Researcher: The target is an mRNA interferase from unclassified Actinomycetota: MGRRVTYLRGTIWGFAFEPGAAPKPALIVSNNARNQSRWPHVHVVRITTAPKQPRDTIVEIPAGEGATGRVMCDDLIPVPKAQLREQLGALSPNAMRRVDTALKLVLALG

The starting antibody Fv, numbered sequentially along each chain, is: VH: DVQLVESGGGLVQPGGSRKLSCSASGFTFSDYIMHWVRQAPEKGLEWVAYINPGGGEAYYADTVKGRFTISRDDPKNTLFLQMTSLRSEDTAMYYCVREVIYDVYHGEYFWGQGTTLTVSS VL: DIVMTQATSSVPVTPGESVSISCRSSKSVKDKYGYDSLYWFLQRPGQSPQLLIYRASNRLSGVPDRFSGSGSGTAFTLTISRLEAEDVGVYYCMQANLYSDTFGAGTKLELK

Modeller: All structures and binding effects here are computed, and none has been tested experimentally.

Researcher: How does heavy-chain p.Asn52Tyr, in CDR-H2, change binding?

Modeller: It erodes predicted binding. Asn52 rests against target Ser37, and with tyrosine no reliable pose emerges. The ring may be too bulky there.

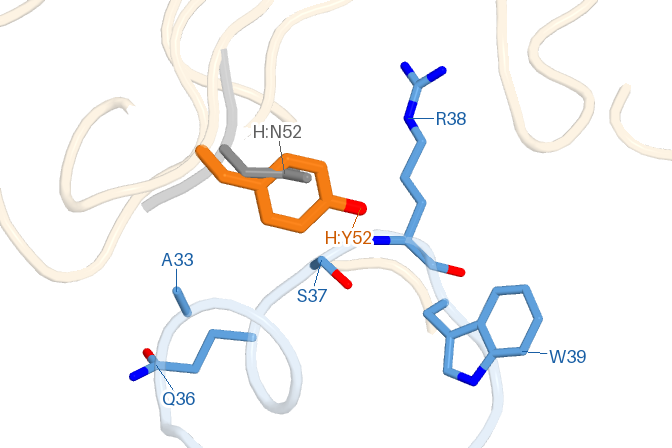
Heavy-chain p.Asn52Tyr overlaid on the earlier pose near target Ser37 and Arg38, with the old side chain gray, the new orange and the target blue. Dashes in these pictures mark polar contacts in a single prediction; some don't hold up in repeat predictions, and the text doesn't count them.

Researcher: Would light-chain p.Lys32Gln, in CDR-L1, disrupt binding?

Modeller: No, it enhances predicted binding, and this variant becomes the template. Lysine only grazes target Pro40 and His41, whereas glutamine settles against Pro40. Heavy-chain Val100 also gains contact with target Arg4. A neutral side chain may better suit this arginine-rich surface.

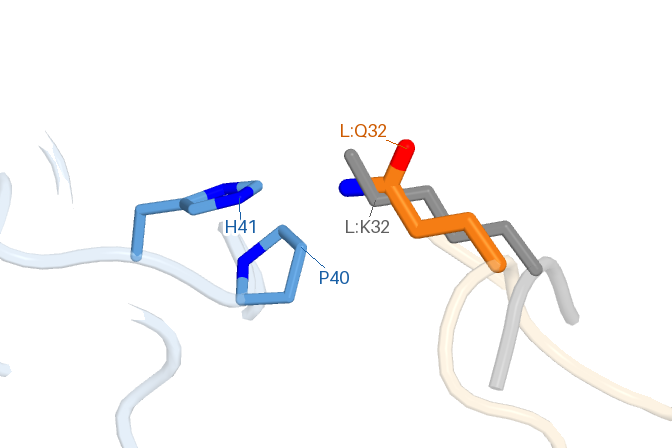
Light-chain p.Lys32Gln beside target Pro40 and His41.

Researcher: Does light-chain p.Asn97Ser, in CDR-L3, retain, exceed or fall short of the template's binding?

Modeller: It falls far short in the prediction. Asn97 hydrogen-bonds to target Arg38 through its backbone, and the serine variant has no dependable pose. Serine has the same backbone, so the asparagine side chain perhaps holds the loop in shape.

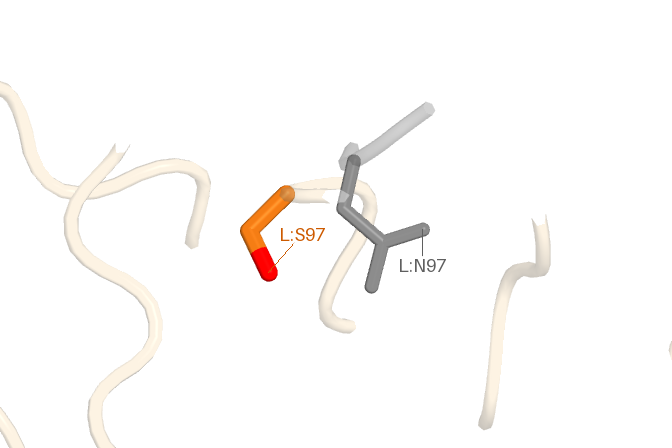
The site of light-chain p.Asn97Ser.

Researcher: What does heavy-chain p.Asn52Asp do to binding?

Modeller: It weakens modelled binding. Aspartate only brushes target Ser37, where asparagine packs, although light-chain Tyr33 gains contact with target Ala82. The looser fit may explain the loss.

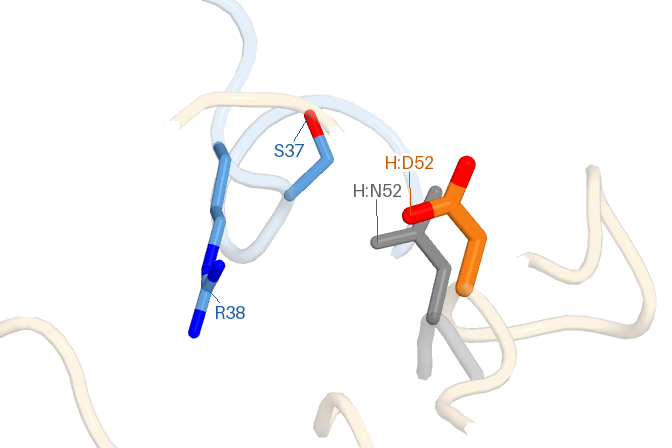
Heavy-chain p.Asn52Asp near target Ser37 and Arg38.

Researcher: Would heavy-chain p.Pro53Leu with p.Tyr102Phe disrupt binding?

Modeller: Yes, predicted binding drops, with no trustworthy pose. Pro53 in CDR-H2 lies against the target helix at Ala33 and Gln36, while Tyr102 in CDR-H3 has no stable contact in this template. Losing proline's rigidity could matter, but the swaps aren't separated.

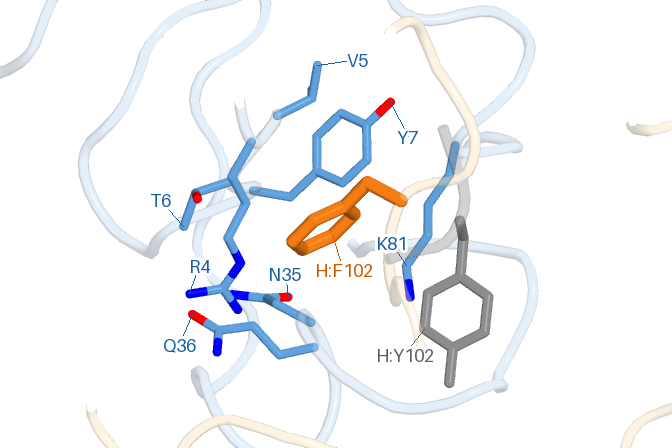
Heavy-chain p.Tyr102Phe near target Arg4, Val5 and Gln36.

Researcher: How does heavy-chain p.Val100Gly with p.Tyr109Asp, both in CDR-H3, compare with the template?

Modeller: It falls far short in the model and yields no convincing pose. Val100 packs against target Arg4, and Tyr109 hydrogen-bonds to target Arg38. Both replacements are smaller and probably give up those contacts, though either could cause the loss.

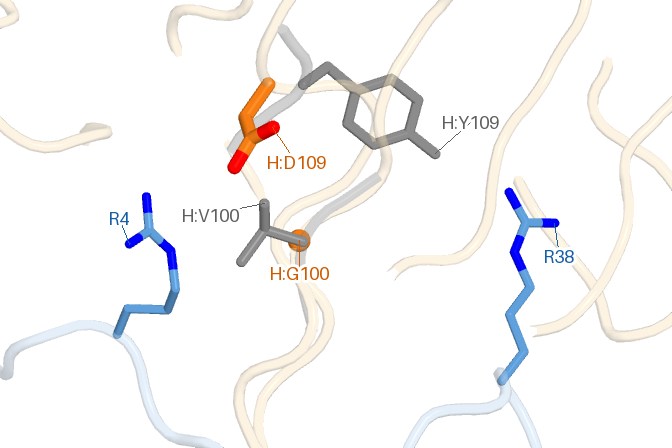
Heavy-chain p.Val100Gly and p.Tyr109Asp overlaid on the earlier pose, with target Arg4 and Arg38.

Researcher: Explain briefly how heavy-chain p.Gly107His, in CDR-H3, changes binding.

Modeller: It boosts predicted binding and is carried forward. Neither residue consistently touches the target. However, heavy-chain Asp31 and Ile101 gain backbone hydrogen bonds to target Arg4, and Tyr102 pairs backbones with target Val5. Heavy-chain Asn52 and Val100 lose their packing. Replacing flexible glycine may favor a loop shape that fits the target's N-terminal stretch.

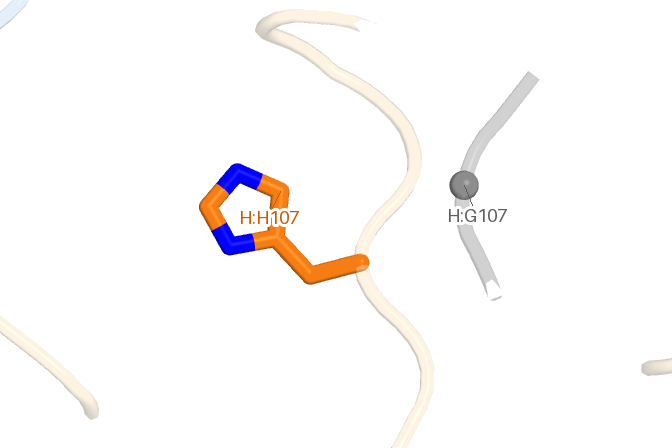
The site of heavy-chain p.Gly107His.

Researcher: Would heavy-chain p.Tyr50Gln, in CDR-H2, disrupt binding?

Modeller: Yes, severely, by the prediction. Tyr50 lies against target Arg38, and glutamine leaves no credible pose. An aromatic ring offers arginine a broad face that glutamine probably can't replace.

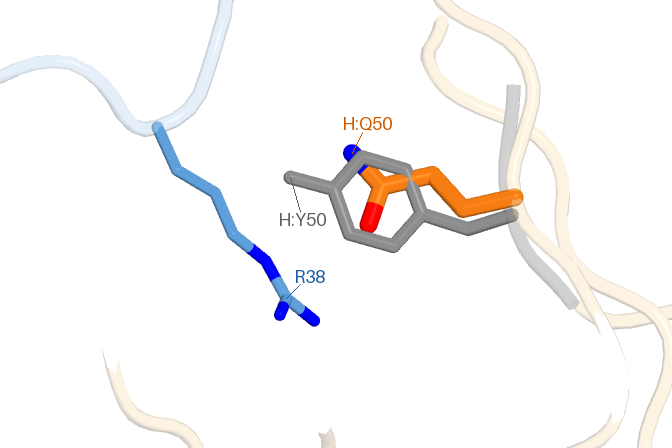
Heavy-chain p.Tyr50Gln overlaid on the earlier pose beside target Arg38.

Researcher: Does heavy-chain p.Asp103Gly, in CDR-H3, retain, exceed or fall short of the template's binding?

Modeller: It is expected to fall short. Aspartate packs against target Val5, while glycine pairs backbones with it. Heavy-chain Pro53 gains contact with target Ala33, but the backbone bonds from heavy-chain Asp31, Ile101 and Tyr102 disappear, which likely outweighs the gains.

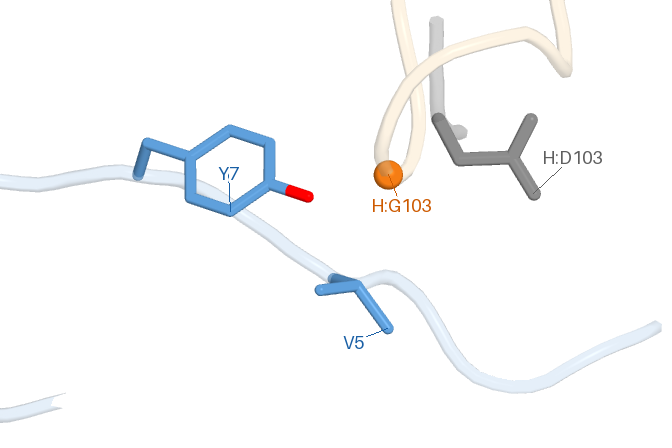
Heavy-chain p.Asp103Gly near target Val5 and Tyr7.

Researcher: How does light-chain p.Leu98Glu, in CDR-L3, change binding?

Modeller: It sharply erodes computed binding. Leucine touches target Arg38 and Trp39, and glutamate keeps only Trp39. Despite the nearby arginine, no salt bridge appears, so this position seems to need nonpolar packing.

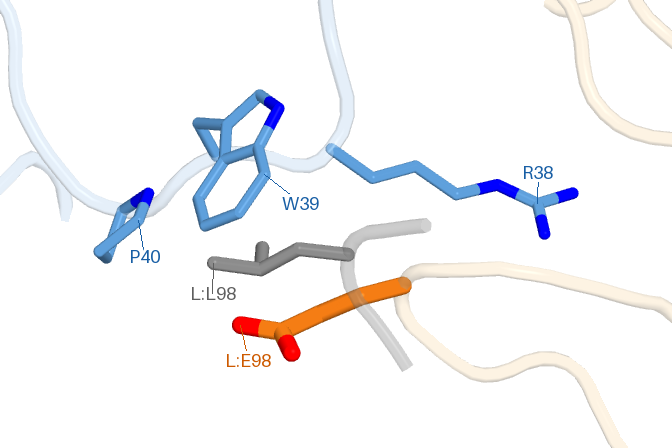
Light-chain p.Leu98Glu beside target Arg38, Trp39 and Pro40.

Researcher: Would light-chain p.Asp31Gln together with p.Asn97Ser disrupt binding?

Modeller: Yes, predicted binding falls steeply, and the pose is unresolved. Asp31 in CDR-L1 has no lasting target contact, while Asn97 bonds to target Arg38. The serine swap was damaging alone and could account for this, leaving the effect of Gln31 unknown.

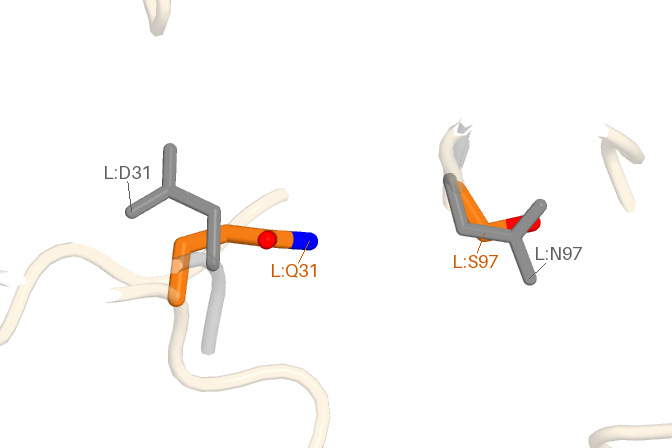
Light-chain p.Asp31Gln and p.Asn97Ser overlaid on the earlier pose.

Researcher: Where does light-chain p.Ala56Val, in CDR-L2, stand against the template?

Modeller: It exceeds it in predicted binding and takes its place. Neither residue has a steady target contact, so the effect looks indirect. Light-chain Gln32 and Tyr33 gain hydrogen bonds to the backbone of target Arg38, and heavy-chain Val100 regains target Arg4. Meanwhile, heavy-chain Asp31 and Ile101 lose their bonds to Arg4, and light-chain Tyr99 leaves target Trp39. The larger valine may nudge neighboring CDR-L1.

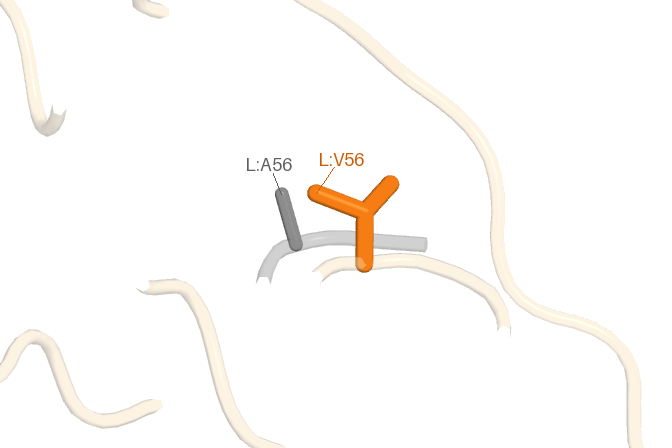
The site of light-chain p.Ala56Val.

Researcher: What does heavy-chain p.Phe29Ile, in CDR-H1, do to binding?

Modeller: It leaves predicted binding about as is, and the template stays. Neither hydrophobic side chain engages the target. Heavy-chain Val100 loses contact with target Arg4, apparently at little cost.

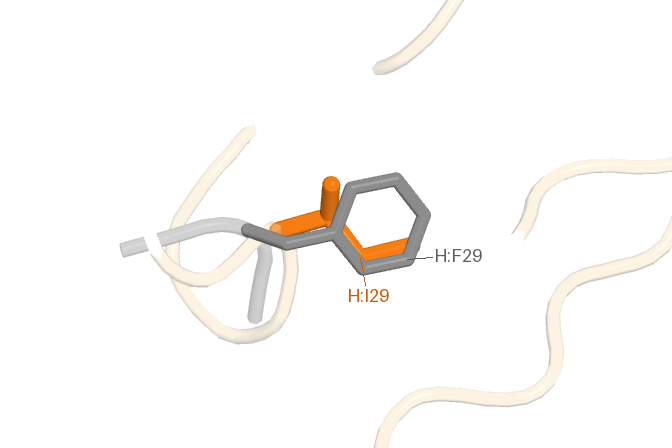
The site of heavy-chain p.Phe29Ile.

Researcher: Would light-chain p.Gln32Lys disrupt binding?

Modeller: Yes, modelled binding drops greatly. Lysine packs against target Pro40 and His41 but lacks glutamine's hydrogen bond to the Arg38 backbone. Light-chain Tyr33 loses its own bond there and shifts toward target Pro40, Pro80 and Ala82, while heavy-chain Val100 loses target Arg4. Again, a neutral amide seems to suit this spot better than a positive charge.

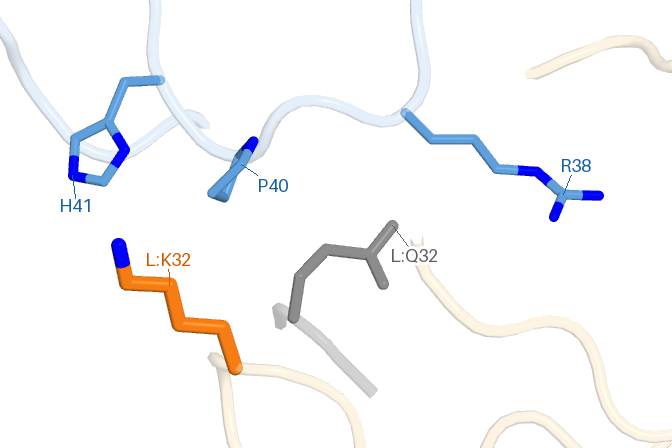
Light-chain p.Gln32Lys near target Arg38, Pro40 and His41.

Researcher: Does heavy-chain p.Asn52Asp with p.Tyr105Gly retain, exceed or fall short of the template's binding?

Modeller: It is predicted to exceed it, and both swaps are kept. Position 52 goes from packing against target Ser37 to skimming Ala33 and Ser37. Position 105 in CDR-H3 makes no steady contact either way, but heavy-chain Asp103 gains a salt bridge to target Arg85. Glycine may let the loop reach it. Still, Asp52 alone hurt an earlier template and Gly105 never appears alone, so neither can take the credit.

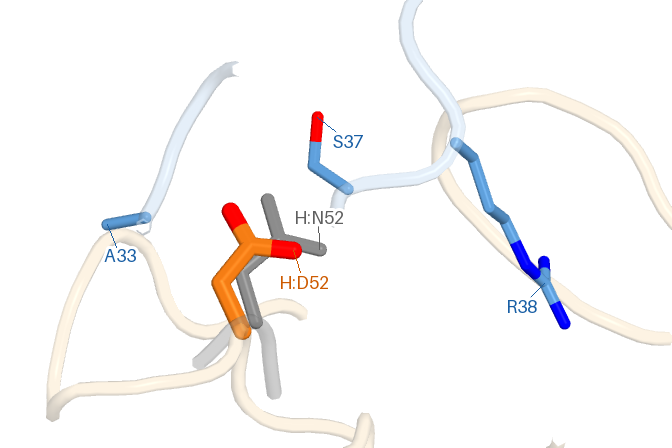
Heavy-chain p.Asn52Asp near target Ala33, Ser37 and Arg38.

Researcher: How does heavy-chain p.Val104Gly, in CDR-H3, change binding?

Modeller: It greatly reduces predicted binding. Valine sits against the target helix at Lys81 and Ala82, whereas glycine makes a backbone hydrogen bond to target Tyr7. Heavy-chain Tyr32 also loses its hold on target Arg4. New packing elsewhere apparently can't replace these contacts.

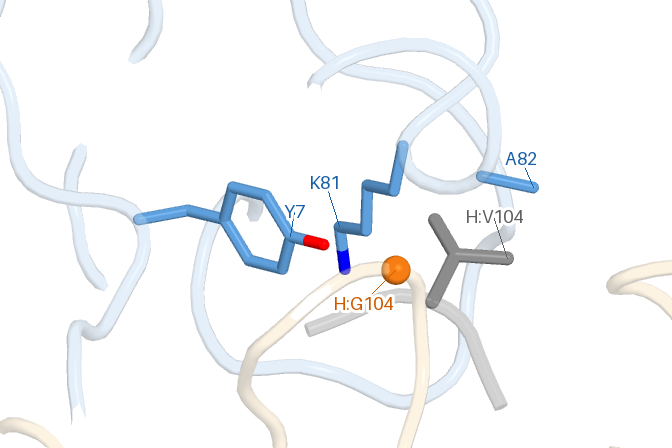
Heavy-chain p.Val104Gly, with the old binder overlaid on the new pose, near target Tyr7, Lys81 and Ala82.

Researcher: Would heavy-chain p.Val104Glu disrupt binding?

Modeller: Yes, the predicted loss is large. Glutamate leaves target Lys81 and Ala82 for Met1 and Gly2, hydrogen-bonding to the Gly2 backbone. Heavy-chain Tyr102 and Asp103 pick up target Arg3, and Tyr102's backbone pairing with target Val5 breaks. Together with the glycine result, this suggests that valine's nonpolar contact keeps the loop in place.

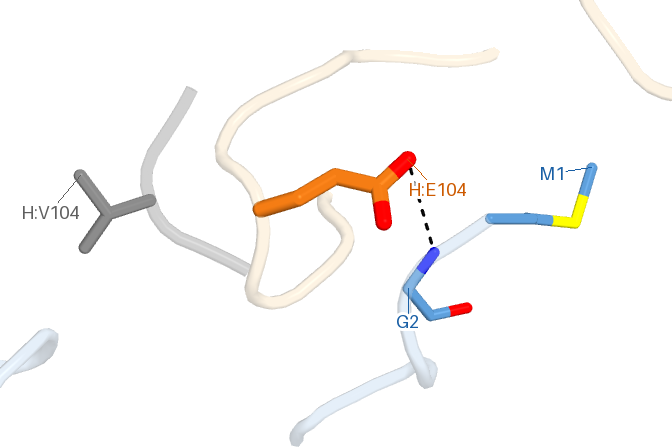
Heavy-chain p.Val104Glu, with the old binder overlaid on the new pose, near target Met1 and Gly2.

Researcher: Which design is best overall?

Modeller: It combines light-chain p.Lys32Gln and p.Ala56Val with heavy-chain p.Asn52Asp, p.Tyr105Gly and p.Gly107His. It has a confidently modelled interface and is predicted to bind far better than the start: VH: DVQLVESGGGLVQPGGSRKLSCSASGFTFSDYIMHWVRQAPEKGLEWVAYIDPGGGEAYYADTVKGRFTISRDDPKNTLFLQMTSLRSEDTAMYYCVREVIYDVGHHEYFWGQGTTLTVSS VL: DIVMTQATSSVPVTPGESVSISCRSSKSVKDQYGYDSLYWFLQRPGQSPQLLIYRVSNRLSGVPDRFSGSGSGTAFTLTISRLEAEDVGVYYCMQANLYSDTFGAGTKLELK

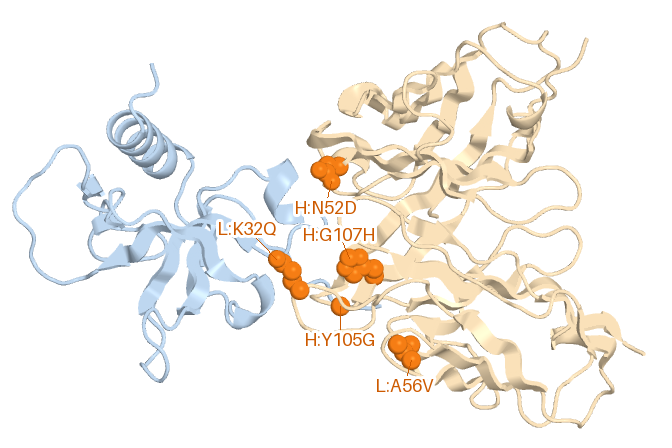
The final complex, with the target pale blue, the binder pale orange and the changed side chains as orange spheres.

Researcher: What does this target want from a binder?

Modeller: The predictions favor surrounding target Arg38. Heavy-chain Glu99 and light-chain Asp101 supply salt bridges, heavy-chain Tyr50 an aromatic face, and heavy-chain Tyr109 and light-chain Asn97 hydrogen bonds. Light-chain Leu98 adds nonpolar packing that extends to target Trp39, while neutral Gln32 and aromatic Tyr33 on that chain cover target Pro40.

On the heavy chain, they also favor Tyr32 and Val100 against target Arg4, Tyr102 pairing backbones with target Val5, acidic Asp103 facing target Arg85, and nonpolar Val104 against target Lys81 and Ala82. Swaps without direct contact can help too, probably by shaping loops.

They argue against tyrosine at heavy-chain 52, lysine at light-chain 32, serine at light-chain 97 and losing the ring at heavy-chain 50. Glycine at heavy-chain 103 or 104 fares poorly, as does glutamate replacing heavy-chain Val104 or light-chain Leu98, even with positive target residues nearby.